Biochemist: How does the starting antibody Fv sit on its target, an HMA domain-containing protein from Sulfodiicoccus acidiphilus?

Target: MSEFRAELTVTDVTCDRCARRVEEALKSLEGVREVKVELLPSGRALVSLSLTRELGEDLIREALRNASAGTRHNYTILHYTVVG

Starting design: VH: EVQLQQSGPELVQPGASVKISCKTSGYTSKAPIVHWVKQSHGKSLEWIGGILIIDGETSYKQSFKDKATLTVDKSSSTAYMELNSLTSEDSAVYYCATVFFKYWGQGTLVTVSA VL: DILLTQSPAILSVSPGERVSFSCRASQSVGSRLHWFQQRINGSPRLLIEYASNLASGIPSRFSGSGSGTDFTLTINSVESEDIADYYCQQRSGHLRTFGSGTKLEIK

Computed backbone of the complex, before any changes:
């Protein structure tokens, strides 16, 4: 089966610690091979996922919510983009 | 495949403005962000800023906030950078690049005549 | 801003030699350090991302290592097509910084 790639814009990811939380949370999901997180100005981040299968957006959203739980942050998906 | 096509070279006079374009293609959906980078002759690369395609939100390196204005035409997936009040120090090649800097435009040479 | 210092400014080597490029950050960037090649009249080309991950389509003679503040790009057997300028880039936090560059010359 072909490898999938998903790219997301996520809000309230403001520092390298937030980026590591997101990386760890998404890496733990079944079917995620690689996670890249890049911080942007204004508290947004770009997330690239290499996947072995499709993941539902709701599963990703829940993982992000759990990663921000107990912090001052609320990681939410702003935009979902498919790369080529 | 993903491609970024920039507008052609510009020869402009001091004090003028110039607007250069970067058309993205090859995404299944629209590119999420376009970055702009300056390279003066014989010098390193310098990040100017970026624009989020979905809503036109911009961010700038502080030194470029009064020099550059980034805009986007979402329907054509084209990003623009306008440089104002040009001086000889603005003479450079200007690149656009995609998320994670994997794809780059071919560069646009801006020459500010003496 | 995080400053990236590349050394040396010029490397001059013979074909087939191993060469290493140094990039030092003014503060820790973790592994968020990336390497680009730029041939004369060309656009920058991504070589290595996240310190050590070879970008798609890049020959295996290129490798990267390091974390924190000290990073190295290595070409294990230089070829004539490797004549170029090499830049490091950091993407820690929200700012993007490029190094001053190292020019590779082939004897």
């Amino acid at each position: 089966m072909s490898e999938f790639r998903a790219e997301l814009t996520v809000t309230d990811v403001t520092c390298d610690r937030c980026a590591r939380r997101v990386e760890e949370a998404l890496k733990s999901l079944e079917g995620v091979r690689e996670v890249k997180v890049e911080l942007l100005p204004s508290g947004r981040a770009l997330v690239s996922l290499s996947l072995t299968r499709e993941l539902g957006e709701d599963l990703i959203r829940e993982a992000l919510r759990n990663a921000s739980a107990g912090t001052r942050h609320n990681y939410t998906i702003l935009h979902y983009t498919v790369v080529g | 495949e993903v491609q970024l096509q920039q507008s052609g070279p510009e020869l402009v006079q001091p004090g003028a403005s110039v607007k250069i374009s970067c058309k993205t293609s090859g995404y299944t959906s629209k590119a999420p962000i376009v970055h702009w980078v300056k390279q003066s002759h014989g010098k390193s690369l310098e990040w100017i800023g970026g624009i989020l395609i979905i809503d036109g939100e911009t961010s700038y390196k502080q030194s470029f906030k009064d020099k550059a204005t980034l805009t986007v035409d979402k329907s054509s997936s084209t990003a623009y950078m306008e440089l104002n009040s040009l001086t000889s120090e603005d003479s450079a090649v200007y690149y656009c690049a995609t998320v994670f800097f994997k794809y780059w435009g071919q560069g646009t040479l801006v020459t500010v005549s003496a | 801003d995080i400053l990236l210092t590349q050394s040396p400014a010029i490397l001059s080597v013979s074909p087939g030699e191993r060469v290493s490029f140094s990039c030092r950050a003014s503060q820790s960037v973790g592994s968020r350090l990336h390497w680009f090649q730029q041939r004369i009249n060309g656009s920058p080309r991504l070589l290595i991302e996240y310190a050590s991950n070879l970008a798609s389509g890049i020959p295996s003679r290129f490798s990267g290592s390091g974390s924190g503040t000290d990073f190295t790009l290595t070409i294990n057997s230089v070829e004539s097509e490797d004549i170029a300028d090499y830049y490091c880039q950091q993407r820690s936090g929200h700012l993007r910084t490029f190094g001053s560059g190292t020019k590779l010359e082939i004897k």

Structural biologist: All structures and binding effects here are computed, not measured. Numbering is sequential along each chain; binder residues carry HC or LC for heavy or light chain, and unprefixed residues are the target's.

The Fv lies across the target's strands, with HC F100 against K36, E38, L46 and S48. Around it, HC D55 and HC E57 form salt bridges with R44, while LC R32 pairs with helix residues D16 and E23.

Biochemist: What does HC I33→L + LC G93→S do?

Structural biologist: HC I33 rests on L40, and LC G93 grazes L39. The predicted effect is neutral, so the starting design remains our template. Both replacements make the same contacts.

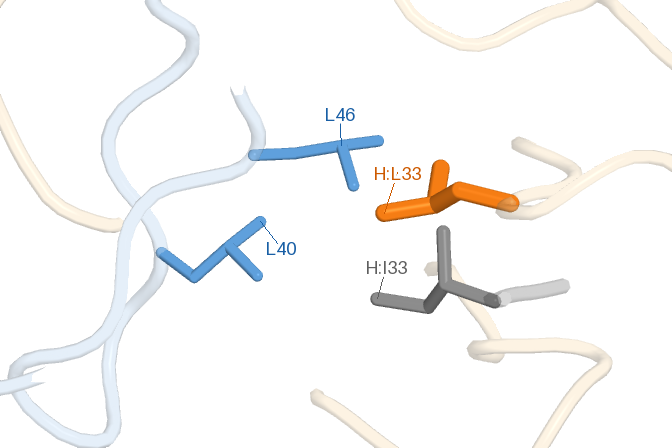
HC I33→L near L40 and L46, with the old side chain gray, the new one orange and target residues blue. In every panel, a dashed line is a polar contact in that particular model; the text counts only contacts that most of the models share.

Biochemist: And HC Y27→G + HC T28→N + HC F100→N + LC R32→Y?

Structural biologist: HC Y27 and HC T28 touch V83 and V82, HC F100 covers the strands, and LC R32 holds the helix. The predicted effect is strongly negative. No reliable pose emerges, perhaps because aromatic packing and salt bridges disappear together.

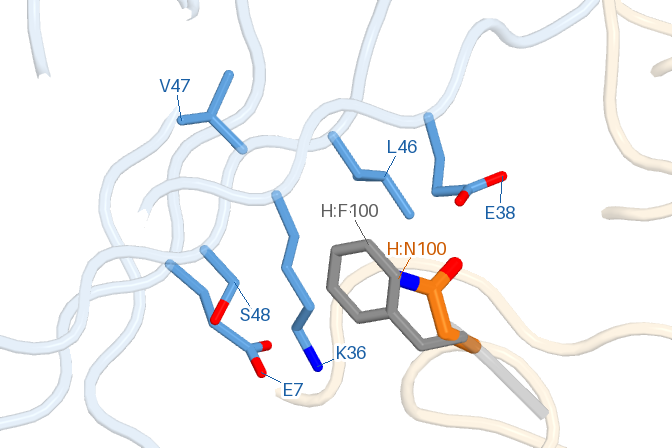
HC F100→N overlaid on the template's pose, near K36, E38, L46 and S48.

Biochemist: What about HC I54→V + LC H94→Y?

Structural biologist: HC I54 contacts L78 and H79; LC H94 meets P41. The prediction is essentially unchanged. Valine keeps both partners and tyrosine adds L40, without evident benefit.

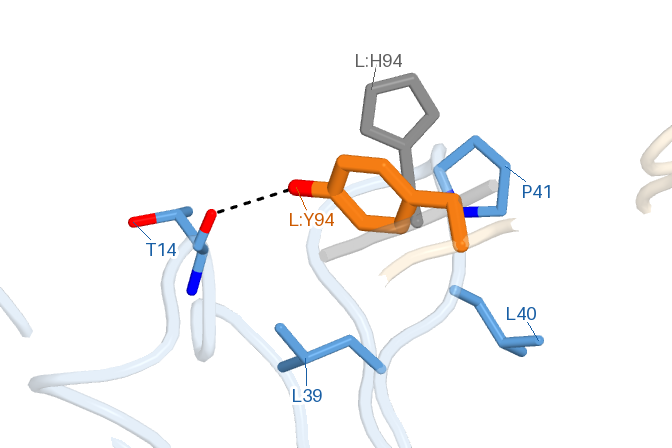
LC H94→Y beside L39, L40 and P41.

Biochemist: How does HC S29→T + HC S59→L + LC R32→N + LC Y50→N fare?

Structural biologist: HC S29 brushes T81, HC S59 touches P41, LC R32 bridges D16 and E23, and LC Y50 contacts K36 and E38. Here the predicted effect is negative. Of the new residues, only leucine holds steady contact. The pose shifts and LC R91 loses E38, possibly because the short asparagines cannot anchor the light chain.

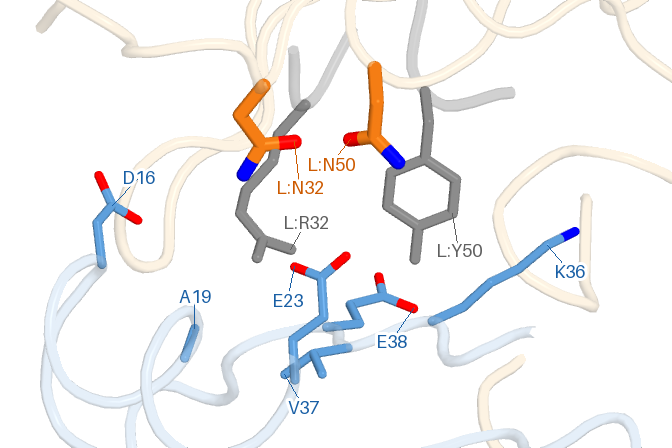
LC R32→N + LC Y50→N with D16, E23, K36 and E38.

Biochemist: And HC E57→D + LC Y50→R?

Structural biologist: HC E57 bonds with S42 and R44; LC Y50 lies on K36 and hydrogen-bonds to E38. The predicted effect is negligible. Aspartate hardly reaches R44, while arginine gains a salt bridge to E34, so loss and gain may cancel.

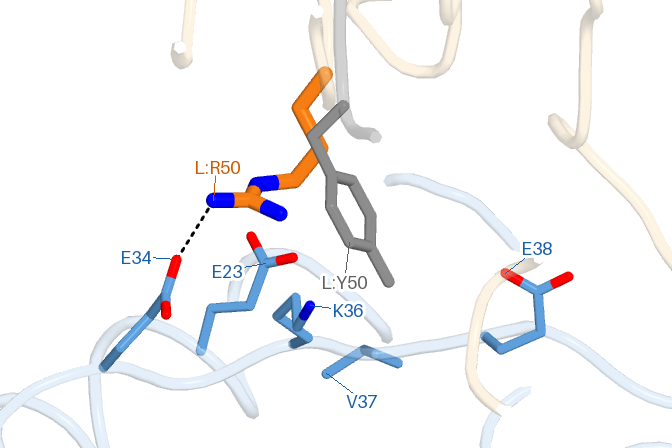
LC Y50→R near E34, K36 and E38.

Biochemist: What happens with HC V99→F + LC G30→S + LC N53→K + LC H94→Y?

Structural biologist: HC V99 touches L46, LC G30 has no stable partner, LC N53 skims E34, and LC H94 meets P41. The predicted effect is positive, making this mutant the template. Phenylalanine reaches E7 and V83, serine stays free, lysine pairs with E34, and tyrosine covers L40 and P41. That tyrosine appeared in a neutral mutant, so the phenylalanine or the salt bridge may matter more.

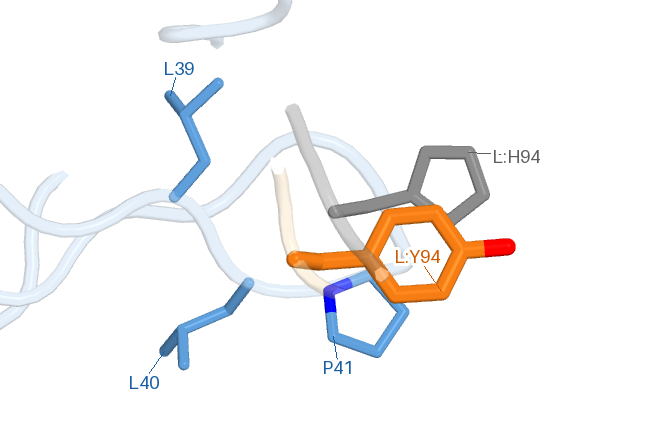
LC H94→Y with L39, L40 and P41.

Biochemist: And HC A31→I + LC S92→Y?

Structural biologist: HC A31 makes no lasting contact, and LC S92 only grazes L39. This pair has a positive predicted effect and is carried forward. Isoleucine nestles against L46, H79, Y80 and T81, while tyrosine meets D16. Larger side chains probably fill unused space, though their contributions cannot be separated.

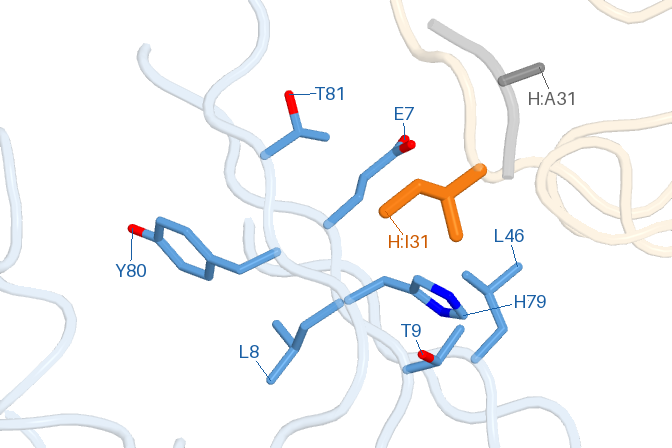
HC A31→I among L46, H79, Y80 and T81.

Biochemist: What about HC Y27→L + LC Y94→R?

Structural biologist: HC Y27 now hydrogen-bonds to E7, and LC Y94 covers L40 and P41. The predicted effect comes out negative. Leucine loses E7; arginine keeps both contacts and bonds to P41's backbone. The lost bond, or a charge beside nonpolar residues, could be responsible.

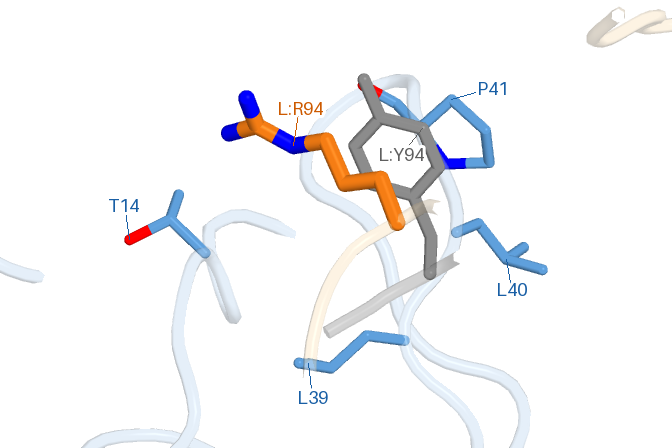
LC Y94→R beside L39, L40 and P41.

Biochemist: And HC Y27→K + HC E57→I + LC R32→I + LC R96→H?

Structural biologist: HC Y27 bonds with E7, HC E57 with S42 and R44, LC R32 with D16 and E23, and LC R96 with E38. A large negative effect is predicted. The mutant has no dependable pose, plausibly from losing so many polar anchors.

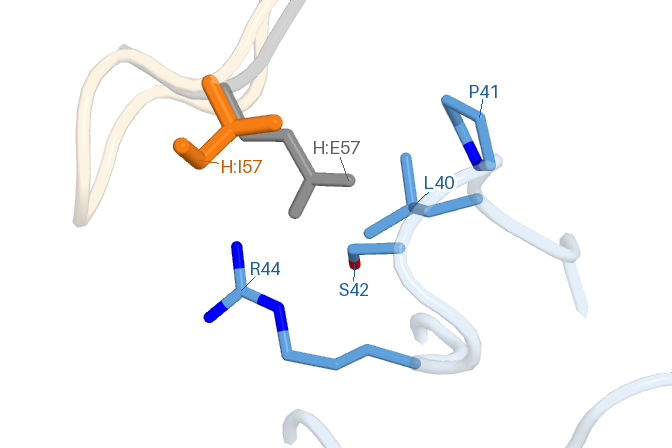
HC E57→I overlaid on the template's pose, near L40, S42 and R44.

Biochemist: What does HC D55→Y + LC Y50→S change?

Structural biologist: HC D55 pairs with R44, while LC Y50 now only skims E23, K36 and V37. The predicted effect is neutral. Tyrosine leans on R44, perhaps compensating for the salt bridge, and serine gives up contacts that were already marginal.

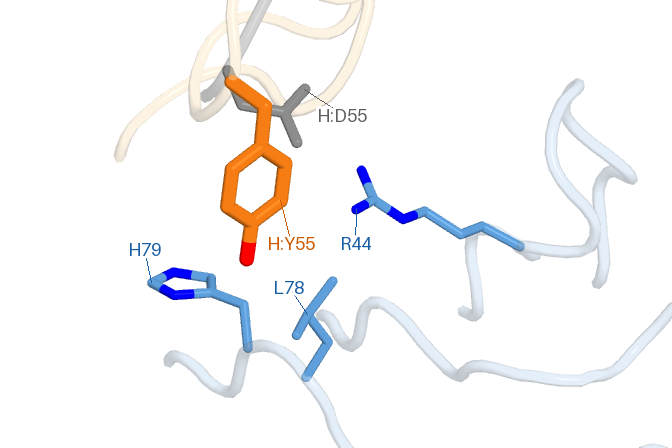
HC D55→Y near R44, L78 and H79.

Biochemist: And HC S29→D + HC F99→Y?

Structural biologist: HC S29 hydrogen-bonds to E7, and HC F99 now rests on R5. No appreciable effect is predicted. Aspartate loses E7, but tyrosine touches it and HC K30 gains T81 and V83, possibly an even trade.

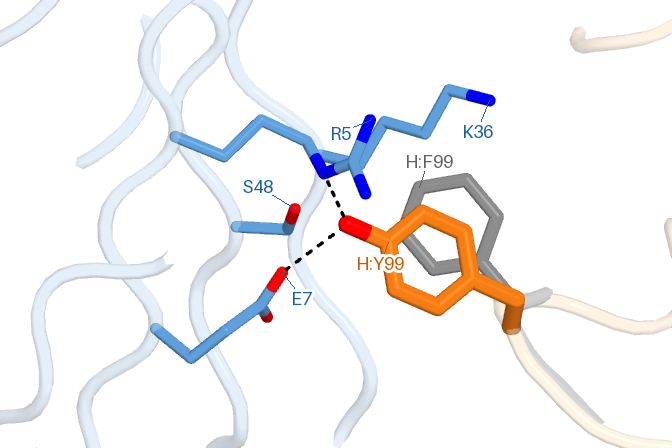
HC F99→Y near R5 and E7.

Biochemist: How about HC I33→V + HC L52→F + HC I54→V + LC Y94→E?

Structural biologist: HC I33 contacts E38, L40 and L46; HC L52, T9; HC I54, H79; and LC Y94, L40 and P41. The predicted effect is sharply negative. HC V33 scarcely reaches the target, phenylalanine adds L40 and R44, and the others keep their partners. Loosened packing or crowding by the ring might contribute, but the contacts don't explain so large a drop.

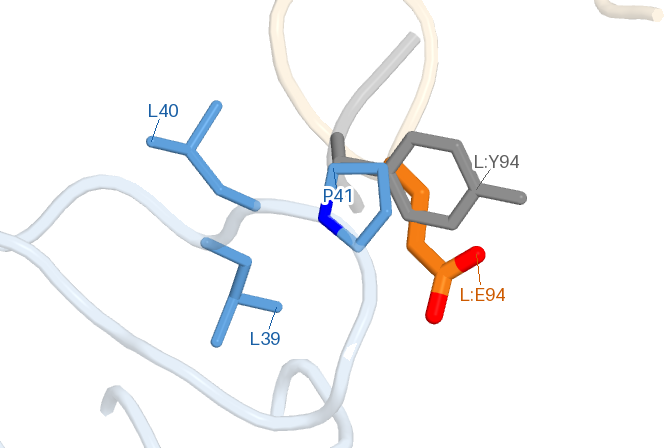
LC Y94→E beside L39, L40 and P41.

Biochemist: And HC F100→Y + LC R32→K?

Structural biologist: HC F100 lies on K36, V37, E38, L46 and S48, and LC R32 bridges D16 and E23. Though both mutations are conservative, the predicted effect is strongly negative. Tyrosine bonds to L46's backbone but loses packing against V37 and L46; lysine retains only D16. The hydroxyl may fit poorly, and arginine's broad charged tip probably spans both acids better.

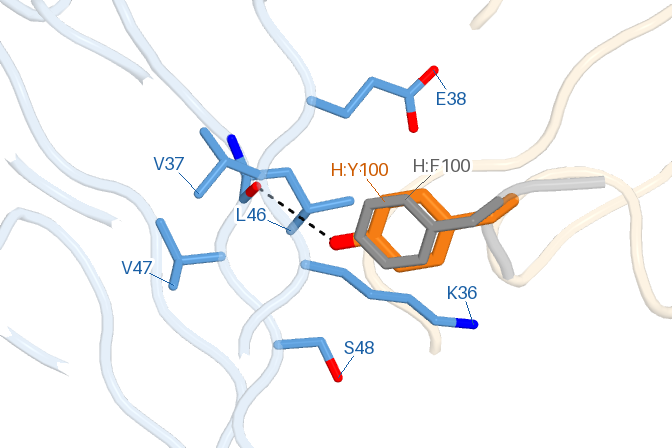
HC F100→Y among K36, V37, E38, L46 and S48.

Biochemist: What comes of HC I33→V + HC E57→L?

Structural biologist: HC I33 touches E38, L40 and L46; HC E57 touches L40 and bonds with S42 and R44. A positive effect is predicted, and this becomes the template. Valine keeps L40 and L46, while leucine settles against P41 and R44. Nonpolar packing may suit this edge, since exposed salt bridges compete with water.

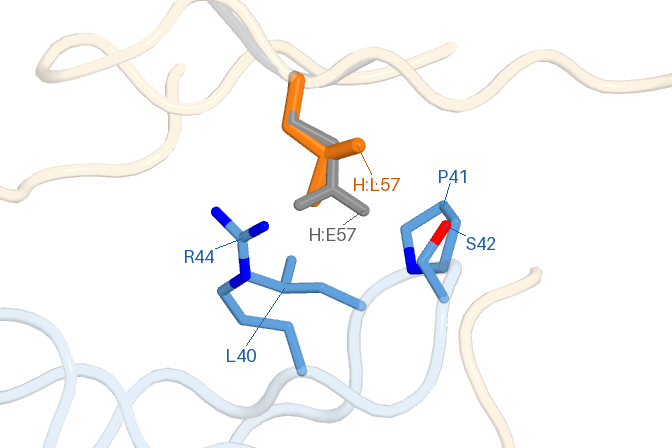
HC E57→L near L40, P41, S42 and R44.

Biochemist: And LC G93→T + LC Y94→E?

Structural biologist: LC G93 brushes L39, and LC Y94 covers L40 and P41. The predicted effect is neutral. Both keep those contacts, suggesting this glutamate is not the main problem in the earlier mutant containing it.

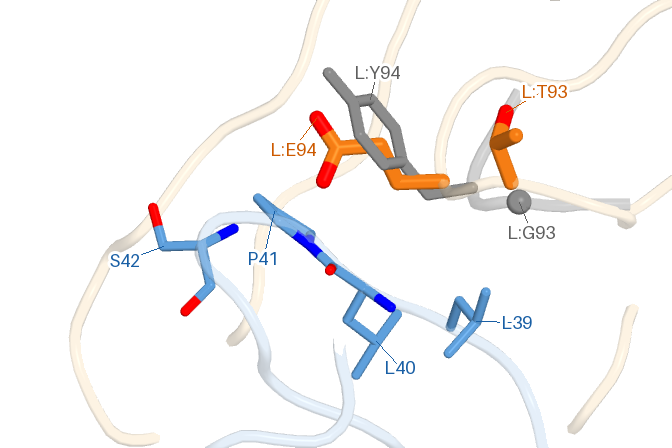
LC G93→T + LC Y94→E with L39, L40, P41 and S42.

Biochemist: What about HC L52→Y + LC R32→S?

Structural biologist: HC L52 sits against T9 and L40, and LC R32 pairs with D16 and E23. This mutant's predicted effect is heavily negative. Tyrosine keeps its neighbors and hydrogen-bonds to T9, but serine loses both salt bridges. That loss is the likelier cause, although the ring may also cost something.

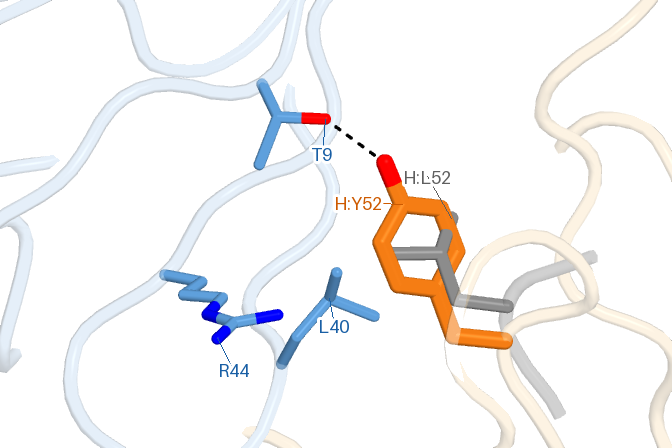
HC L52→Y near T9, L40 and R44.

Biochemist: And HC P32→Y + HC I54→V?

Structural biologist: HC P32 lacks a steady partner, and HC I54 touches H79. The predicted effect is positive, so both enter the template. Tyrosine just grazes L46, valine keeps H79, and LC S30 gains a hydrogen bond to R20. The local contacts explain little; replacing proline may let the loop settle differently.

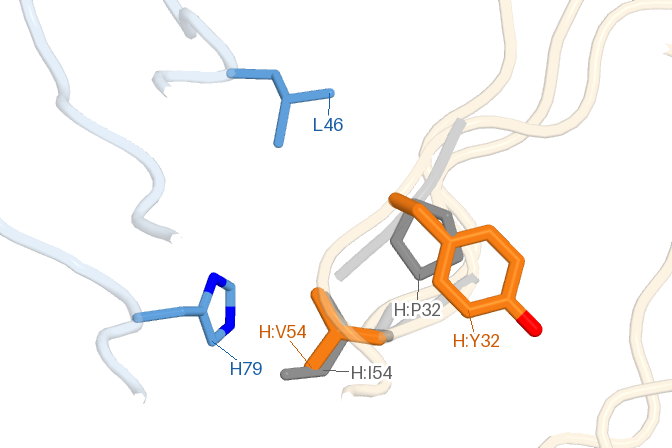
HC P32→Y + HC I54→V with L46 and H79.

Biochemist: How does HC S29→Y + HC L57→D + LC Y92→H + LC Y94→L fare?

Structural biologist: HC S29 bonds to E7, HC L57 contacts L40, P41 and R44, LC Y92 meets D16, and LC Y94 spans L39 to P41. The predicted effect is negative. Tyrosine moves to T81 and V83, aspartate pairs with R44, histidine keeps D16, and leucine loses P41. Lost hydrogen bonds to E7 and thinner packing around L40 and P41 probably outweigh the gains.

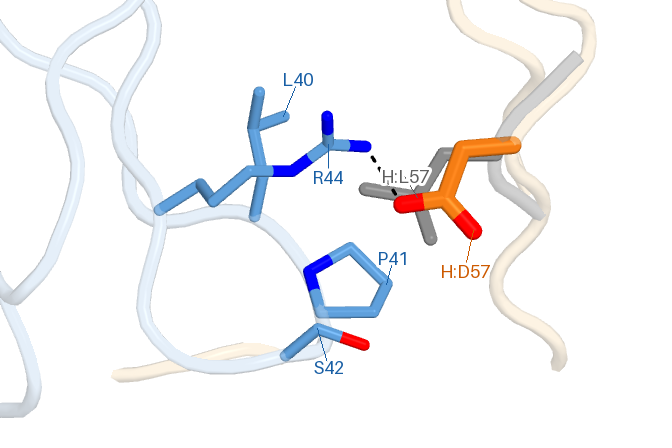
HC L57→D near L40, P41, S42 and R44.

Biochemist: Which design is best overall?

Structural biologist: The template that gains HC P32→Y + HC I54→V, whose predicted binding is far better than the starting design's.

Its sequence: VH: EVQLQQSGPELVQPGASVKISCKTSGYTSKIYVVHWVKQSHGKSLEWIGGILIVDGLTSYKQSFKDKATLTVDKSSSTAYMELNSLTSEDSAVYYCATFFFKYWGQGTLVTVSA VL: DILLTQSPAILSVSPGERVSFSCRASQSVSSRLHWFQQRINGSPRLLIEYASKLASGIPSRFSGSGSGTDFTLTINSVESEDIADYYCQQRYGYLRTFGSGTKLEIK

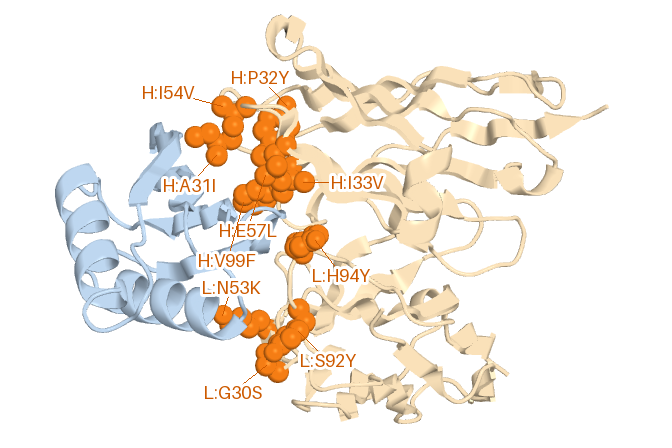
The final complex, with the target pale blue, the binder pale orange and side chains differing from the start as orange spheres.

Biochemist: So what does this target want from a binder?

Structural biologist: The predictions favor phenylalanine at HC 100 on the strands and arginine at LC 32 between D16 and E23. Every mutant replacing either fares worse, although neither is changed alone. LC R96 and HC H35 supply polar partners for E38, as HC Y27 and HC S29 do for E7.

Around that core, the favored designs place isoleucine at HC 31 against H79 to T81, and aliphatic side chains at HC 33, HC 52 and HC 57 around L40. HC Y32, HC F99, LC K53 and LC Y92 also arrive in improved mutants, with credit shared, while HC 55, LC 50, LC 93 and LC 94 accept some variation.

The predictions argue against shortening LC R32, adding a hydroxyl to HC F100 or stripping several polar anchors together, and more tentatively against aromatic rings at HC 52.